User: The target is an archaeal ribosomal-protein-alanine N-acetyltransferase, and the binder is a nanobody.

Target sequence: MHINRVCLPENYTDYFFVDLHRRFPETFIVAEEDGQVVGYIMCRIELGFSNFGFSGLTKKGHIVSIAVLPEHQRKGIGHALITKAMEGMKLYKAKQCFLEVRVTNMQAINLYKKLGFQVTKTIRNYYADGEDAYVMSVKL

Starting nanobody: QVQLVESGGGLVQAGGSLRLSCAASGFTLPIRFAAWYRQAPGKEREWVAAISLVTGEIKYADSVKGRFTISRDNAKNTVYLQMNSLKPEDTAVYYCYVDDYLEYWGQGTQVTVSA

Predicted starting complex, target first:
């Protein structure tokens, strides 16, 4: 299994994803198995409030999207993608990493907790169907 | 094309008030975060006030708490900074910052507070 920064394939025509890859390539990672992409993580670096409660603005790595194909889950791929992306975030001097996750997604929440993330905030009605999101954060 | 247009700066006596505006246009994604920074002559740019449009959270630098108020008008896609009880120490170029997954800075507006 290989985990590399992605060169965006030609089937990625959304300007949002292209711009994130162009600006933060070290945090846009794919996992491959037998020449097939089986997972990815897409991130950005942003300025914002610290998720750990002290005042001021700080540079944060934001995991915008992460996915692993169902038949390749539970092999540590998600853990590896996040770890590699956080290494990339440090190159941009990010001080913390965060993401949003459905409050009902216990599998993902448990993975993030194993990686040292903690729930730092709840955003009501964050998802289109009205579900709340946890903001989970870890210091880098 | 994305544009941030700052306005409302000028010269004011100590104790006075100004309202800065940052009109945002040309965004294709929702604005997620907005902030005001300032830079006095010979000093580093410093954060003043910010609002998260994702969480609704608003924060201020200690030096302006109780005197400055950040707000927004979604209908006009505009972010404001109401500055009250101005002091000579508030003299600076004030910059608007907006984030819609890409970062944008305004060109700045001068605020000068005379004694």
């Amino acid at each position: 299994m290989h985990i590399n920064r992605v060169c965006l394939p030609e089937n990625y025509t959304d300007y949002f994803f292209v711009d994130l890859h162009r600006r933060f390539p070290e945090t846009f990672i794919v996992a491959e198995e037998d020449g097939q992409v089986v997972g990815y993580i897409m991130c950005r670096i942003e300025l914002g409030f610290s998720n750990f409660g002290f005042s001021g603005l700080t540079k944060k790595g934001h995991i915008v999207s992460i996915a692993v194909l169902p038949e390749h889950q539970r092999k540590g791929i998600g853990h590896a993608l996040i770890t590699k992306a956080m290494e990339g975030m440090k190159l941009y001097k990010a001080k913390q990493c965060f993401l949003e996750v459905r409050v009902t997604n216990m599998q993902a929440i448990n993975l993030y907790k194993k990686l040292g993330f903690q729930v730092t905030k709840t955003i009501r009605n964050y998802y289109a169907d009205g579900e709340d999101a946890y903001v989970m954060s870890v210091k880098l | 094309q994305v544009q941030l247009v700052e306005s409302g700066g000028g010269l004011v006596q100590a104790g006075g008030s100004l309202r800065l505006s940052c009109a945002a246009s040309g965004f294709t994604l929702p604005i997620r975060f907005a902030a005001w920074y300032r830079q006095a002559p010979g000093k580093e740019r410093e954060w003043v006030a910010a609002i998260s449009l994702v969480t609704g959270e608003i924060k201020y630098a200690d030096s302006v708490k109780g005197r400055f108020t950040i707000s927004r008008d979604n209908a006009k896609n505009t972010v404001y900074l109401q500055m009250n009880s101005l002091k000579p120490e508030d003299t600076a170029v004030y910059y608007c910052y907006v984030d819609d997954y890409l970062e944008y800075w305004g060109q700045g507006t001068q605020v000068t507070v005379s004694a």

What is the site like?

Reply: It spans the target's helical F16, D19 and R23, strand residues including R44 to F49, L57 and K121, and neighbouring loops. Both chains are numbered sequentially, with no antibody scheme. Every structure and effect here is predicted, and none is measured.

User: Taking the starting nanobody as the reference, what does swapping F to L at position 33 do?

Reply: Predicted binding stays about the same, so the reference stands. In CDR1, F33 rests against target G48, F49 and L57, whereas leucine only grazes G48 and L57. Binder E57 also loses its salt bridge to target K121, yet these losses seem to cost little.

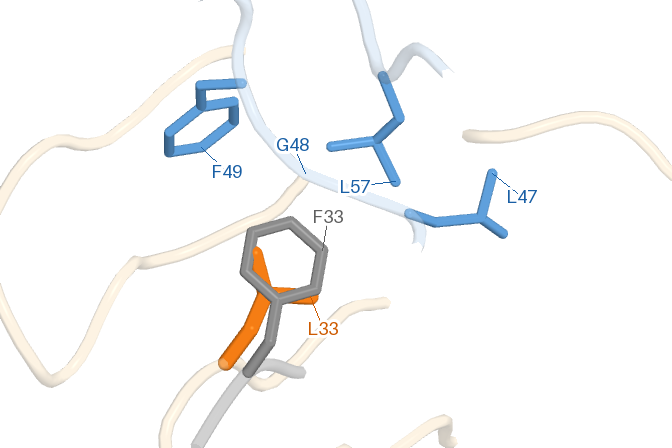
F to L at position 33, with the old side chain gray, the new one orange, and target L47, G48, F49 and L57 blue. Throughout, dashed lines are the polar contacts of just the one model drawn; the text goes by what most predictions agree on, which may be fewer bonds.

User: And Y to K at position 101?

Reply: This swap is predicted to weaken binding. The CDR3 tyrosine lies against target F16, R44 and V64, with a backbone hydrogen bond to R44. The lysine variant has no reliable pose, though a positive charge beside R44 is plausibly unwelcome.

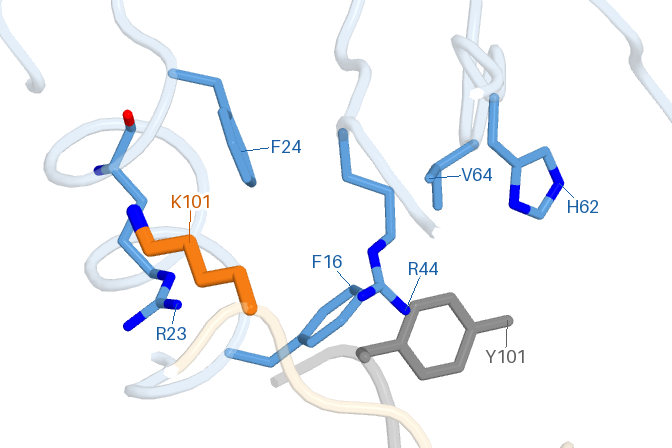
Y to K at position 101, laid onto the reference pose near target F16, R44 and V64.

User: What about D to N at position 100?

Reply: It is predicted to strengthen binding, and the variant becomes the reference. Neither side chain at this CDR3 position holds a steady target contact, and the bridge from binder E57 to target K121 disappears. The swap removes a negative charge, but the contacts do not explain the gain.

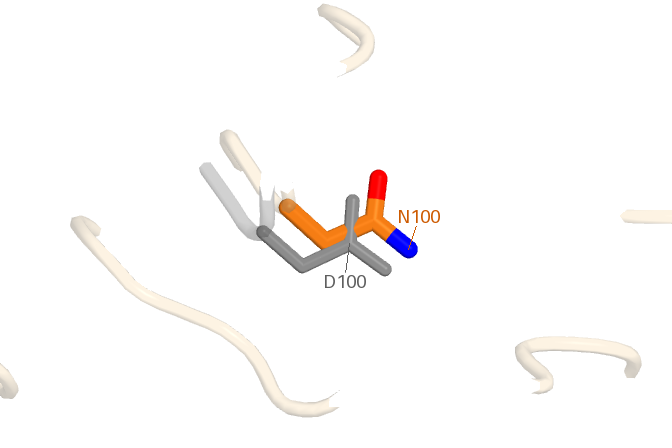
D to N at position 100, with no target residue near enough to draw.

User: Suppose we combine F to M at position 33, I to V at 51 and E to Y at 57?

Reply: Together they are predicted to weaken binding greatly. In the reference, binder F33 and CDR2's E57 both lean on target F49, which binder I51 just brushes. The variant cannot be placed with confidence, and no single swap can be blamed.

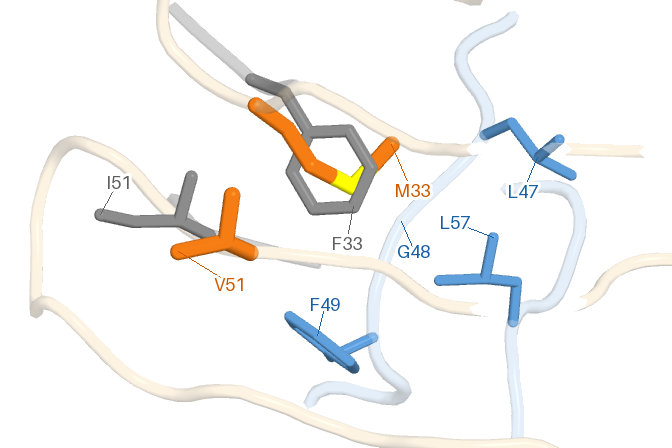
F to M at position 33 and I to V at 51, beside target L47, G48, F49 and L57.

User: How does D to S at position 99 fare?

Reply: Weaker binding is predicted. CDR3's D99 forms a salt bridge with target R44, while serine finds no lasting partner. Binder Y101 also loses its contact with target F16 and its backbone bond to R44. New contacts, from binder R32 to target R44 and E46 and from Y101 to target D19, apparently fail to compensate.

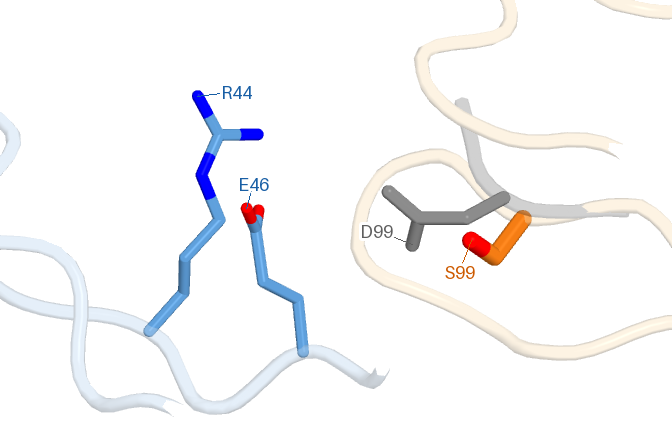
D to S at position 99, with target R44 and E46.

User: What happens with Y to N at position 101?

Reply: Binding is predicted to weaken. Tyrosine's contacts with target Y12, F16 and R44 give way to a hydrogen bond with D19, and the pose shifts. Binder D99 loses its bridge to target R44, although binder R32 gains one to target E46. In this reference, the ring may help hold CDR3 in place.

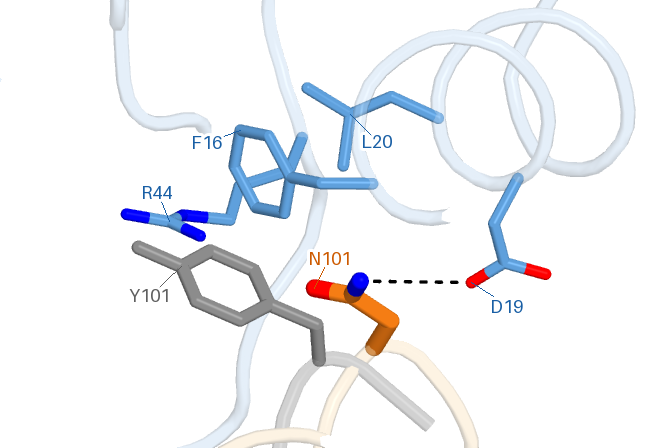
Y to N at position 101, with the old binder laid onto the new pose near target F16, D19 and R44.

User: Consider R to N at position 32, I to V at 51 and Y to W at 97.

Reply: That combination is predicted to weaken binding sharply. Beforehand, CDR1's R32 lightly touches target H62 and E100, binder I51 skims target F49, and CDR3's Y97 sits against target L47. No dependable pose emerges afterwards, so the cause is unresolved.

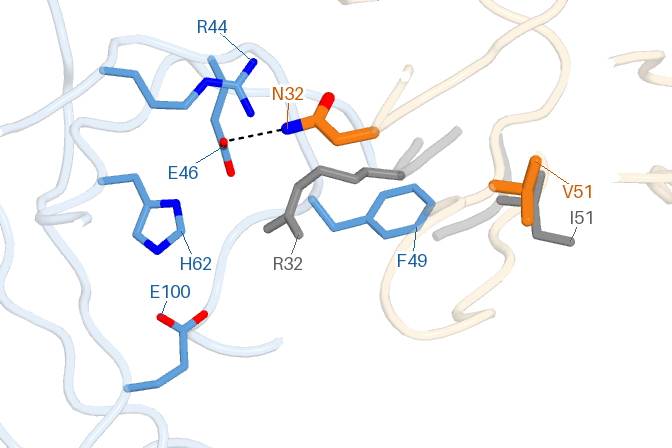
R to N at position 32 and I to V at 51, with target F49, H62 and E100.

User: And I to N at position 58, Y to Q at 101 and E to Y at 103?

Reply: The prediction is much weaker binding, with no trustworthy pose. CDR2's I58 hardly reaches target F49, but the CDR3 swaps remove both the ring against target F16 and the charge that pairs with target R23. Any of the three could contribute.

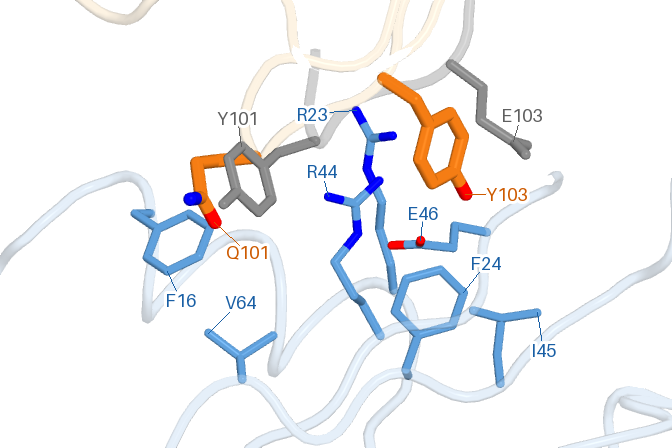
Y to Q at position 101 and E to Y at 103, near target F16, R23 and R44.

User: What of T to W at position 55, Y to W at 97 and Y to Q at 101?

Reply: These are predicted to weaken binding severely. In the reference, CDR2's T55 meets target K121, binder Y97 meets target L47, and binder Y101 meets target Y12, F16 and R44. Two tryptophans might crowd the interface, but the variant's placement is too uncertain to tell.

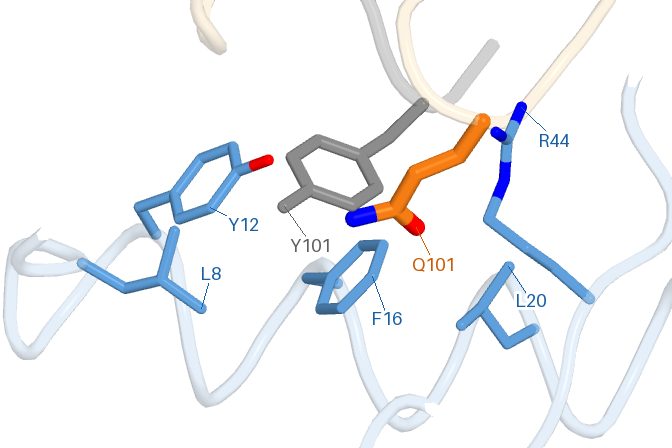
Y to Q at position 101, laid onto the reference pose beside target Y12, F16 and R44.

User: How about F to V at position 33, A to V at 50 and I to A at 58?

Reply: A large weakening is predicted. Binder F33 and CDR2's A50 both nestle against target F49 and L57, with binder I58 at the margin. Branched valines may fit this hydrophobic patch poorly, though the variant gives no firm pose to check.

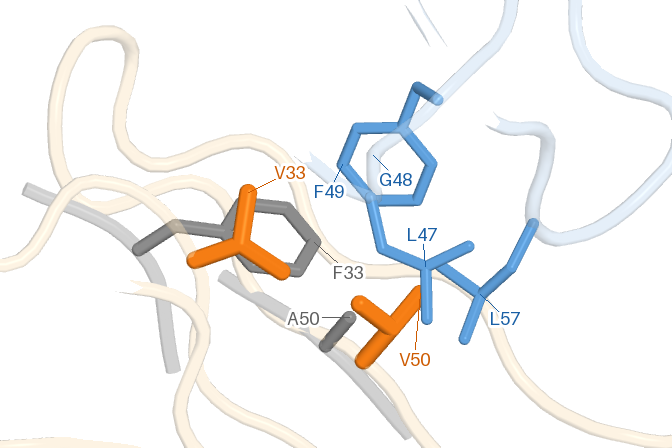
F to V at position 33 and A to V at 50, with target L47, G48, F49 and L57.

User: What does Y to L at position 101 do?

Reply: On its own, it is predicted to weaken binding greatly, leaving no convincing pose. Hydrophobicity alone seems unable to replace the flat ring against target Y12, F16 and R44.

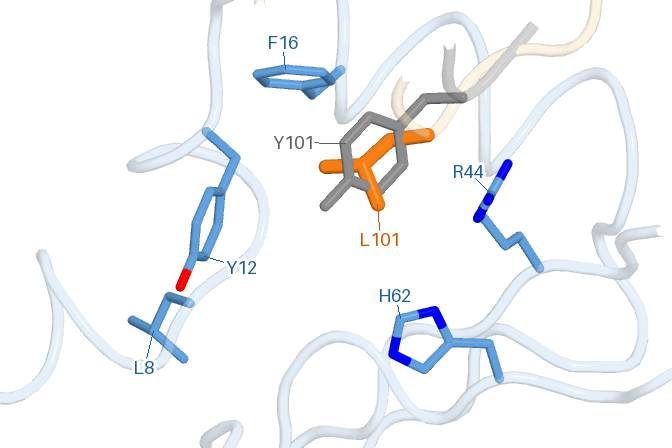
Y to L at position 101, among target Y12, F16 and R44.

User: And L to R at position 102?

Reply: This swap is predicted to strengthen binding and joins N100 in the reference. The CDR3 leucine only skirts target D19, R23 and R44. Arginine forms a salt bridge with D19, and binder Y101 gains a backbone hydrogen bond to target R23. These gains presumably outweigh having R23's positive charge nearby.

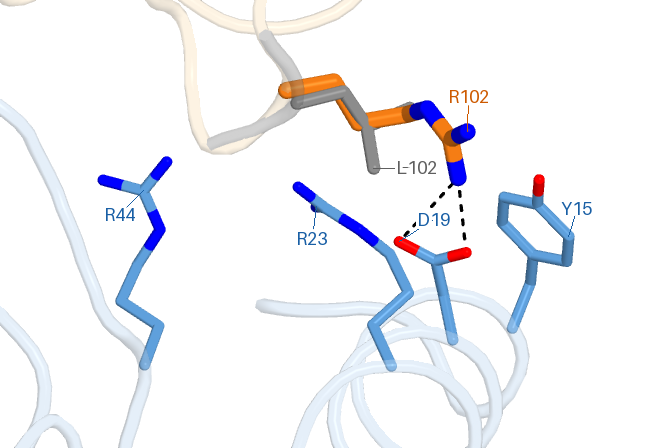
L to R at position 102, with target Y15, D19, R23 and R44.

User: What follows from R to P at position 32?

Reply: Binding is predicted to weaken a great deal. In this reference, binder R32 bridges to target E100 despite lying near the positive target R44. Proline removes the charge and may distort CDR1, but no reliable pose shows which matters.

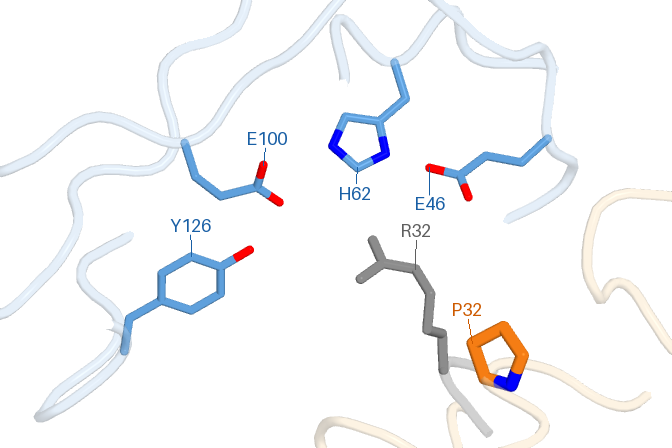
R to P at position 32, near target E46, H62, E100 and Y126.

User: Take S to D at position 52, L to Y at 53 and K to R at 59.

Reply: These CDR2 swaps are predicted to strengthen binding, and all three enter the reference. Position 52 stays against target F49, while 53 has no stable contact either way. Like lysine, R59 touches target F49 and hydrogen-bonds to the backbone of F54, but it adds contact with target S55 and a bond to the backbone of S50. Binder E57 also regains its bridge to target K121. Arginine's broader set of hydrogen-bond donors may help, though no variant isolates it.

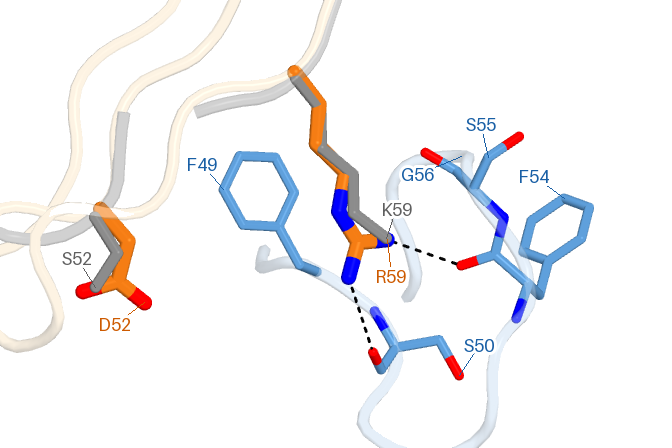
K to R at position 59 and S to D at 52, with target F49, S50, F54 and S55.

User: On this reference, what does Y to N at position 101 do?

Reply: It is predicted to leave binding essentially unchanged, so tyrosine stays. Asparagine keeps the contact with target F16 and the backbone bond to R44, while binder E103 gains salt bridges to target R23 and R44. The same swap was unfavorable earlier, so the intervening changes may make the ring less necessary.

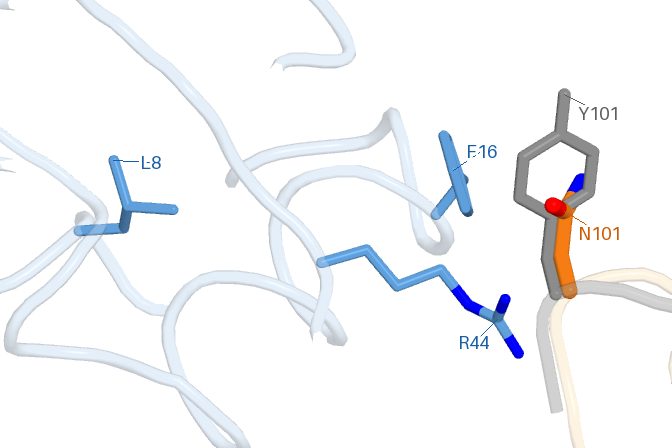
Y to N at position 101, beside target L8, F16 and R44.

User: Which design comes out best, and what does this target want?

Reply: The best carries S to D at position 52, L to Y at 53, K to R at 59, D to N at 100 and L to R at 102. Together they are predicted to strengthen binding greatly over the start, with a confidently modelled interface.

Final nanobody: QVQLVESGGGLVQAGGSLRLSCAASGFTLPIRFAAWYRQAPGKEREWVAAIDYVTGEIRYADSVKGRFTISRDNAKNTVYLQMNSLKPEDTAVYYCYVDNYREYWGQGTQVTVSA

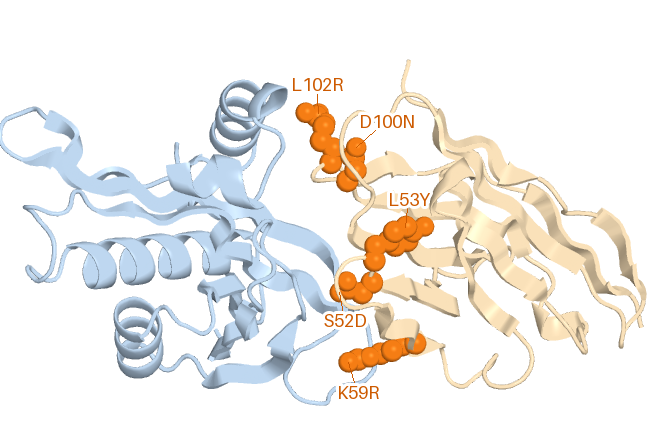
The final complex, with the target pale blue, the binder pale orange and the side chains that differ from the start as orange spheres.

The predictions favor hydrophobic cover for target L47, F49 and L57, supplied by binder F33, framework W47, A50 and Y97, with leucine tolerated at 33. In CDR2 they favor D52, Y53 and R59 as a set, with the arginine bonding to the target's loop backbone.

In CDR3 they favor complementary charges, with aspartate at 99 facing target R44 and arginine at 102 facing target D19, plus neutral asparagine at 100. Tyrosine is the safest choice at 101, against target F16 and R44, and asparagine matches it only in the final background.

They argue against lysine or leucine at 101, serine at 99 and proline at 32. The unfavorable triple swaps are also best avoided, though they say little about their individual members.